The target is a STAS domain-containing protein from Spartinivicinus.

Target sequence (residues cited without a prefix): MEAAGSHSGEVDVMTIMTTVTNDEVIIHLGKTFKSCDVAAFVEAYCKHSSSKRLIINLEKTEYISSSALGLFINLKNHLSGGPLRFINGSDFIKKLFSPTGLDERYFIEYAASA

Starting antibody Fv (heavy chain H:, light chain L:, each numbered sequentially): VH: QVQLVQSGAEVKKPGSSVKVSCKASGYTFGKYALHWVRQAPGQGLEWIGYIVAAYGVIEYNQNFKDKATITADESTNTAYMELSSLRSEDTAFYFCARNGSGLRYWGQGTTVTVSS VL: DIQLTQSPSSLSASVGDRVTMSCKSSQSLQNSAKGLNALAWYQQKPGKAPKLLIYWANKLNSGVPSRFSGSGSGTDFTLTISSLQPEDIATYYCHQNRQGSTFGGGTKLEIK

In silico complex, binder last:
Amino acid sequence: MEAAGSHSGEVDVMTIMTTVTNDEVIIHLGKTFKSCDVAAFVEAYCKHSSSKRLIINLEKTEYISSSALGLFINLKNHLSGGPLRFINGSDFIKKLFSPTGLDERYFIEYAASA
Amino acid sequence: QVQLVQSGAEVKKPGSSVKVSCKASGYTFGKYALHWVRQAPGQGLEWIGYIVAAYGVIEYNQNFKDKATITADESTNTAYMELSSLRSEDTAFYFCARNGSGLRYWGQGTTVTVSS
Amino acid sequence: DIQLTQSPSSLSASVGDRVTMSCKSSQSLQNSAKGLNALAWYQQKPGKAPKLLIYWANKLNSGVPSRFSGSGSGTDFTLTISSLQPEDIATYYCHQNRQGSTFGGGTKLEIK
């Protein structure tokens, strides 16, 4: 079971944790984001409407599969709530995103210290 | 060493099509965005589109979506751009370029000339 | 779409001069609160492919002479050549890849 580090409002390993406000949805990814997690991600995204700003928290993320990267590259074509944002990505994320151009396309705030 | 080597010059008649190739070496081909850019004689640079072959992603400049078809063959590390229904305005240098914090590596260019 | 406007369209200067040219974006290119901006500068000589000079607005690409520098943030960016050399005759383009992929119209640099 992997939770986003908070006990209240969080659930077991097969659930993607979200923080929802009036204007934003923050989706907290776990240590890995693989093809088996894509359905849960899409459900969370669609449930909260494309009219909200989507923020993806990568604080814990150390692995993203090829299918998940393809999803992120394609998401820009369906966002009506403003540009996609990624926060708290490590140096691993930086090295993954640069080849694809994702780090030029989306708003990226990498983790401090790095 | 990263290299992008493009196919040779083409002379075409209006209404025909052309397929330009860009063979890559020195890096993991499909994981990088590979762009196509054109430059008409005496003009600036115009983006056509890109492909990220390993992830099945292709994006086009809207002005080219009915003109250009971008594909790739990962087994040969080669990207292709096909231009259809050629017109004299399509006469240009065509470049491929690999992304990675800017367009870092460029092919040598392929001249496509469209004339009656 | 993000429009990039370069000025001047052409520029003439003497060897040894400090040269500046401008690129203005219709929308912010800031990608990070820490001042990262997704703008690149390219040098192109006649008959040749463009060469990357500057990436992330102010980072010098490997092998590019230190007389080249980039500055600016948000919507306003500048390329500077601190002491112009004869081999710097070229057209210079700015480029963004945030929304589509667009180049500015270019600044053609000539030596007097």

All structures and binding outcomes here are computer predictions, not measurements.

## Round 1

Swapping H:Y55E and L:N97Q together greatly reduces predicted binding. In the starting design, H:Y55 in CDR-H2 lies against S66, L69, I73 and T100, while L:N97 in CDR-L3 hydrogen-bonds to E104. The variant cannot be placed reliably on the target, so its contacts are unknown. A charged glutamate plausibly suits the largely nonpolar patch less well than an aromatic ring.

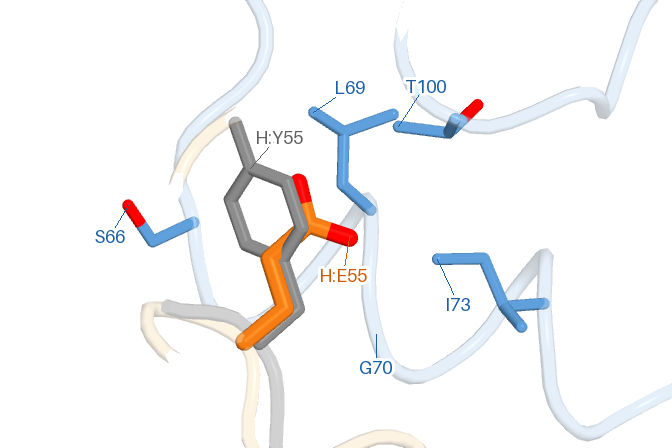
H:Y55E is overlaid on the earlier pose near S66, L69, I73 and T100, with the old side chain gray, the new one orange and target residues blue. Throughout, dashed lines are the polar contacts of just the one model drawn; some don't hold up in repeat predictions, and the text doesn't count them.

## Round 2

With H:Y32W, H:A33L, L:N31H and L:A33L, the Fv is a much poorer predicted binder. The original CDR-H1 pair rests on P99 and T100, and the CDR-L1 pair hydrogen-bonds to the backbone of D103, Y106, I108 and E109. Again no dependable pose emerges. Bulkier side chains may disturb these close approaches, but no one swap can be blamed.

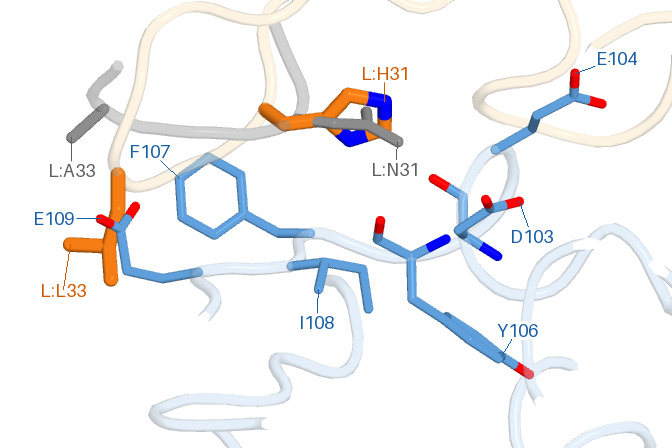
L:N31H and L:A33L are overlaid on the earlier pose beside D103, Y106, I108 and E109.

## Round 3

H:Y32W and H:N99H improve predicted binding. H:W32 keeps the ring contact with P99. In CDR-H3, H:N99 only grazes the target, whereas histidine hydrogen-bonds to the S98 backbone and sits against P99, G101 and E104. L:N31 also gains contact with E104. A compact, polar ring appears to fill this site better, although tryptophan may contribute too. Both swaps are carried forward.

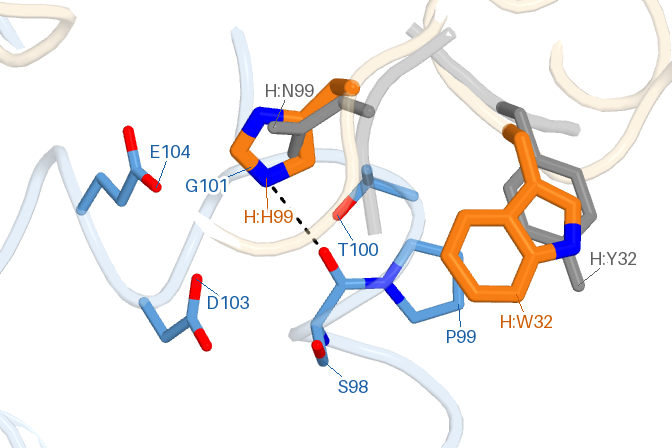
H:N99H and H:Y32W are shown with S98, P99, G101 and E104.

## Round 4

The pair H:V52I and H:H99Y is expected to reduce affinity relative to the best design so far. Isoleucine makes firmer contact with T100. Tyrosine hydrogen-bonds to E104 but gives up the S98 bond and the P99 contact. Despite new bonds elsewhere to E104 and R105, backbone bonds from H:G102, L:N31 and L:A33 disappear, suggesting that the larger residues unsettle the neighboring loops.

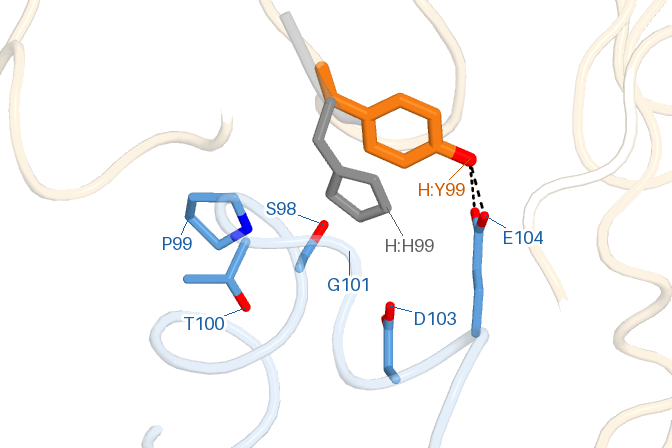
H:H99Y is shown with S98, P99, G101 and E104.

## Round 5

Predicted binding is sharply reduced by H:Y50W, H:E59Q, L:S32W and L:R98I. H:W50 reaches I73 but loses the hydrogen bond to R105. Neutral H:Q59 replaces salt bridges to K76 and R105 with a hydrogen bond to R105, a plausible cost on this basic surface. Both light-chain replacements stay peripheral, and CDR-L1 loses its backbone bonds to I108 and E109.

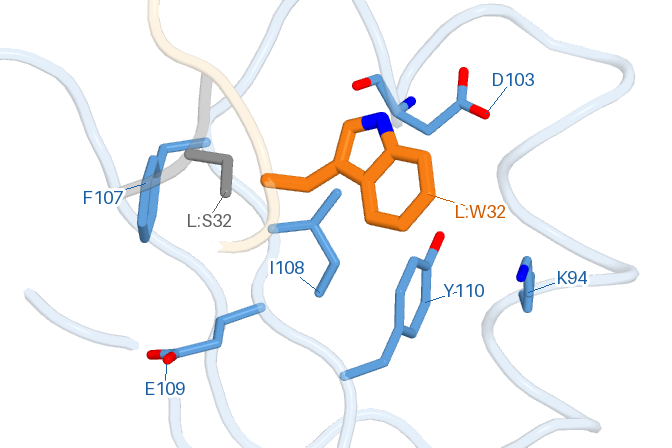
L:S32W is shown near F107, I108 and E109.

## Round 6

Combining H:Y50F, H:A54G, H:G102V and L:Q99S gives a poorer predicted binder. Without its hydroxyl, H:F50 cannot hydrogen-bond to R105 and scarcely meets it. H:V102 loses the backbone bond to E104, and H:H99 trades its S98 bond for one to E104. The other two positions remain marginal. The disturbance of CDR-H3 may account for part of the decline.

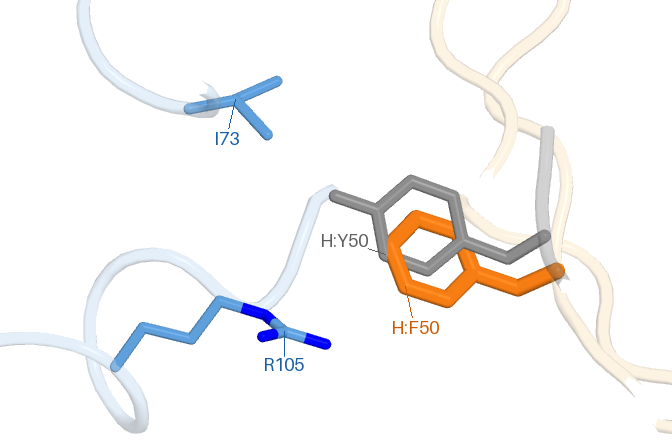
H:Y50F is shown with I73 and R105.

## Round 7

Predicted binding is essentially unchanged after H:G102M and L:S32R. Methionine preserves the backbone bond to E104, so glycine is not required there, and arginine merely brushes F107. New hydrogen bonds to E104 and R105 may offset losses that include the H:Y50 bond to R105. Neither swap is kept.

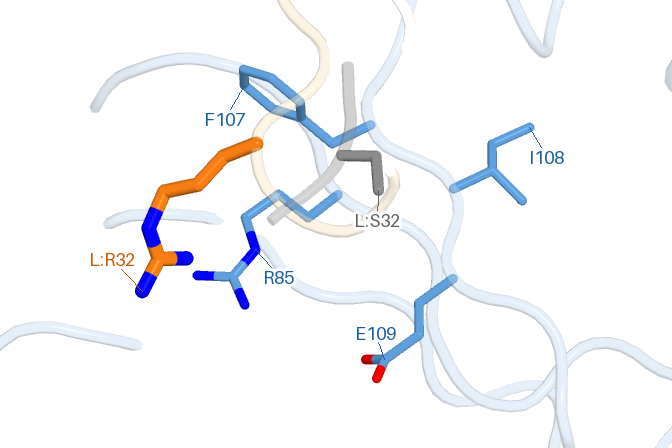
L:S32R is shown near R85, F107, I108 and E109.

## Round 8

H:Y50R, H:V52Q, H:Y55N and L:S32T together reduce predicted binding. H:R50 bonds to the T100 backbone but brings positive charge close to R105. H:Q52 settles against T100, and H:N55 bonds to the S66 backbone while giving up L69 and T100. L:T32 stays peripheral. Charge repulsion, reduced nonpolar contact and the loss of the H:H99 bond to S98 could each contribute.

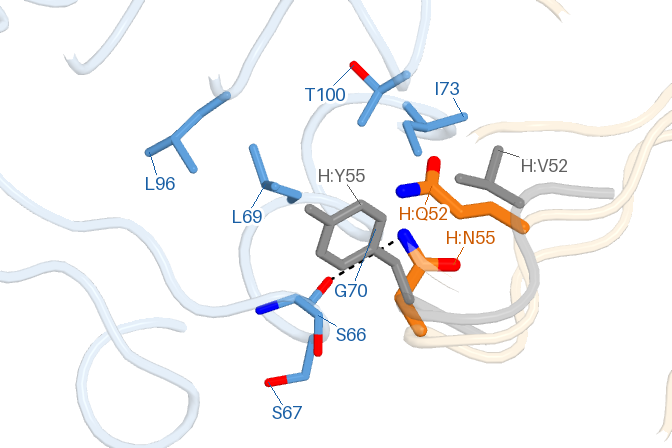
H:Y55N and H:V52Q are shown with S66, L69, G70 and T100.

## Round 9

The swaps H:W32Y, H:H99Q, L:A33D and L:N97L yield a poorer predicted binder. H:Y32 still meets P99, and L:L97 still meets E104. L:D33 gains a salt bridge to R85, though it lies near the acidic E109. H:Q99 bonds to E104 but loses histidine's hold on S98, P99 and G101, which may outweigh the new bridge.

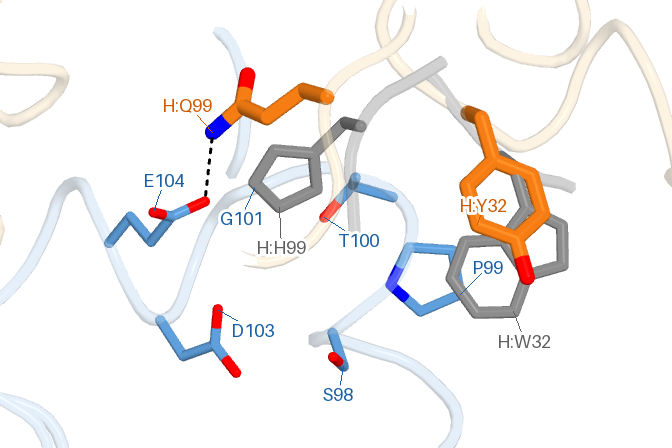
H:H99Q and H:W32Y are shown with S98, P99, G101 and E104.

## Round 10

Predicted binding is reduced with H:W32Y and H:Y55F. Tyrosine retains the P99 contact, while phenylalanine keeps S66, L69 and T100 and adds I73. The contacts do not explain the decline, which could stem from either the smaller ring at H:32 or the missing hydroxyl at H:55.

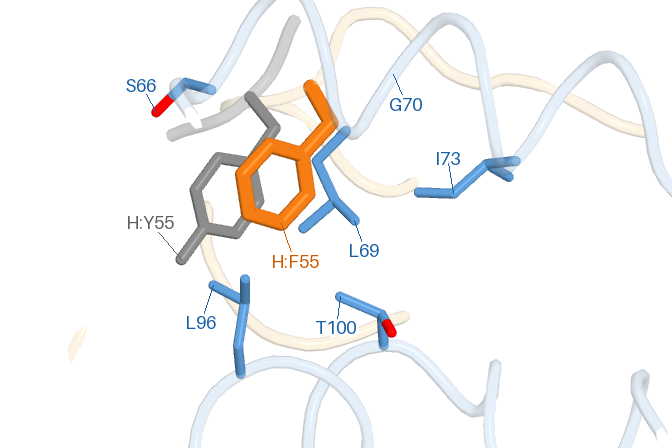
H:Y55F is shown with S66, L69, I73 and T100.

## Round 11

Together, H:Y50Q, L:A33D, L:R98Q and L:G100Q are expected to enhance affinity. H:Q50 surrenders the hydrogen bond to R105, which is therefore dispensable in this setting. L:D33 again bridges to R85 and contacts F107, this time with H:H99 in place, and L:S32 gains a bond to E109. L:Q98 rests against R105, which L:Q100 only skims. Adding an acid and removing an arginine plausibly suits these basic target residues. All four swaps enter the best design so far.

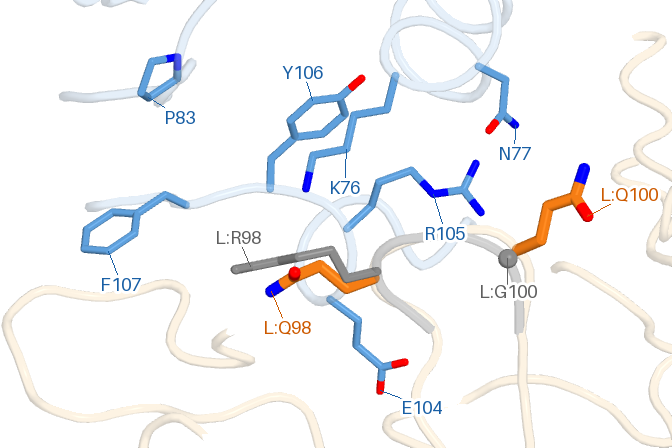
L:R98Q and L:G100Q are shown near K76, N77 and R105.

## Round 12

H:Y55L with H:S101N makes a far poorer predicted binder. Leucine keeps S66 and L69 but no longer reaches T100, asparagine makes only fleeting contacts with S98 and E104, and the L:S32 bond to E109 is lost. Leucine may cover the patch less fully than tyrosine, but these modest changes do not explain so large a drop.

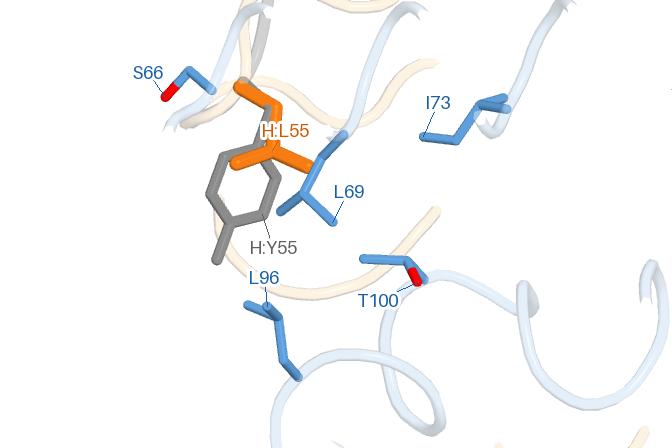
H:Y55L is shown with S66, L69, I73 and T100.

## Round 13

Introducing H:G102D and L:S32T reduces predicted binding. Aspartate keeps the backbone bond to E104 but places a like charge beside it, a probable penalty that methionine avoided. Threonine loses serine's hydrogen bond to E109, and the neighboring L:D33 loses its backbone bond to the same residue.

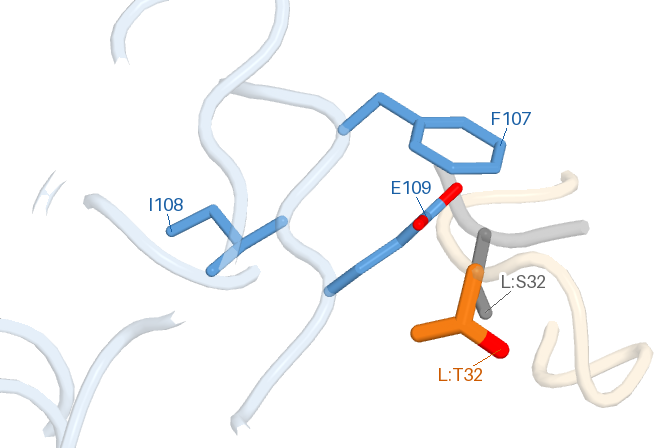
L:S32T is shown with F107, I108 and E109.

## Round 14

Predicted binding is improved by H:I58S, L:D33E, L:W56S and L:N97V. Previously out of contact, position H:58 now bonds through its backbone to N74. The longer L:E33 leaves E109 and forms salt bridges with both R53 and R85 on the target's strands, despite the nearby E24. L:S56 gives up contact with D103, and L:V97 exchanges contact with E104 for a backbone bond to R105.

H:Y55 also moves from T100 to L96, H:V52 takes up T100, and L:N31 releases D103 and I108. The gain may thus reflect a broader resettling of the interface as well as the paired salt bridges. All four swaps are retained.

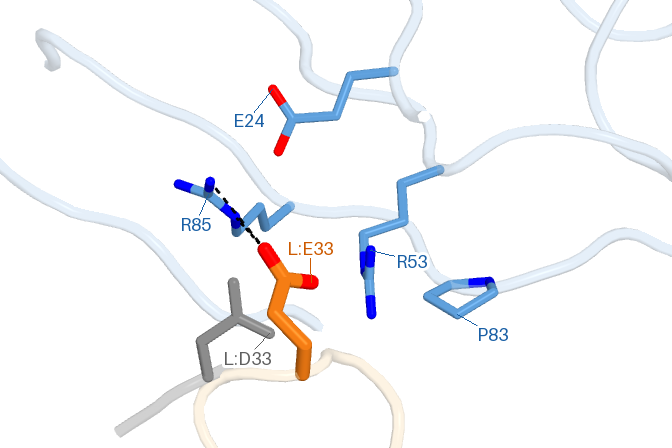
L:D33E is shown with E24, R53 and R85, with the old binder overlaid on the new pose.

## Round 15

The set H:S58I, H:H99Q, L:E33A and L:L36I is expected to reduce affinity greatly. The pose shifts, and H:I58 no longer bonds to N74. H:Q99 again exchanges histidine's contacts for a bond to E104. L:A33 bonds to the target's E109 but cannot bridge to R53 or R85, while L:I36 loses leucine's contacts with E104, Y106 and F107. Losing several anchors at once probably explains the size of the drop.

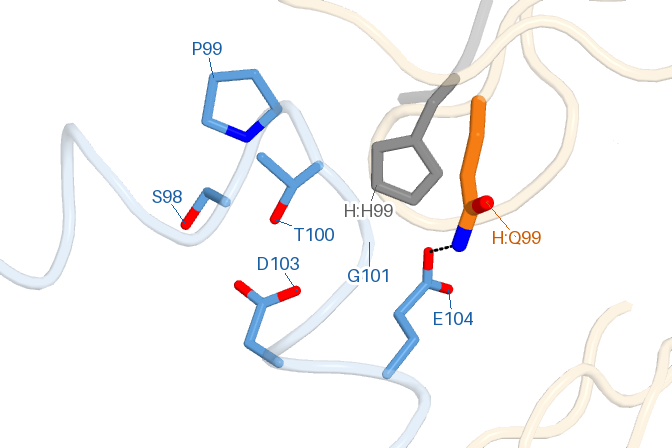
H:H99Q is shown with S98, P99, G101 and E104.

## Final design and target preferences

The best design overall comes from round 14 and is a far better predicted binder than the start, with a confidently modelled interface. It carries H:Y32W, H:Y50Q, H:I58S, H:N99H, L:A33E, L:W56S, L:N97V, L:R98Q and L:G100Q.

Final sequence: VH: QVQLVQSGAEVKKPGSSVKVSCKASGYTFGKWALHWVRQAPGQGLEWIGQIVAAYGVSEYNQNFKDKATITADESTNTAYMELSSLRSEDTAFYFCARHGSGLRYWGQGTTVTVSS VL: DIQLTQSPSSLSASVGDRVTMSCKSSQSLQNSEKGLNALAWYQQKPGKAPKLLIYSANKLNSGVPSRFSGSGSGTDFTLTISSLQPEDIATYYCHQVQQQSTFGGGTKLEIK

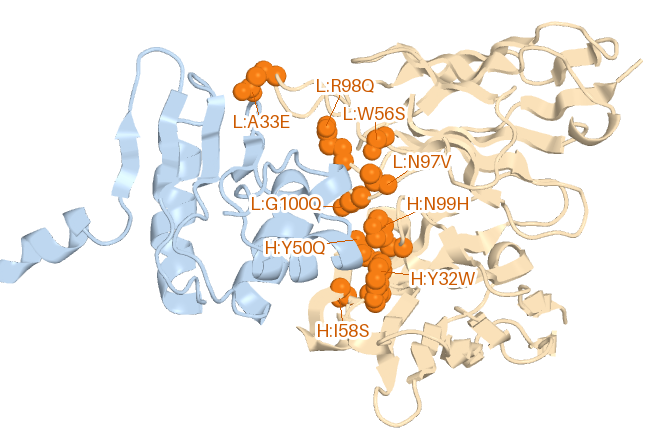
The final complex is shown with the target pale blue, the binder pale orange and the side chains that differ from the start as orange spheres.

Because every round combines swaps, preferences at single positions are inferences. Around P99, the predictions favor tryptophan at H:32, a small H:A33 making a backbone bond, and histidine at H:99 reaching the S98 backbone. They favor tyrosine at H:55 against S66, L69 and L96, with the nonpolar H:V57 on I73 and the H:S58 backbone bonded to N74. Acids suit the exposed arginines, with H:E59 facing R105 and L:E33 spanning R53 and R85. L:L36 supplies nonpolar contact with Y106 and F107, while neutral glutamines at L:99 and L:100 lie against N77.

The predictions argue against placing an acid at H:102 beside E104 or an arginine at H:50 beside R105. They also discourage replacing H:Y55 or H:H99, since every variant that does so is a poorer predicted binder, even when it adds a hydrogen bond.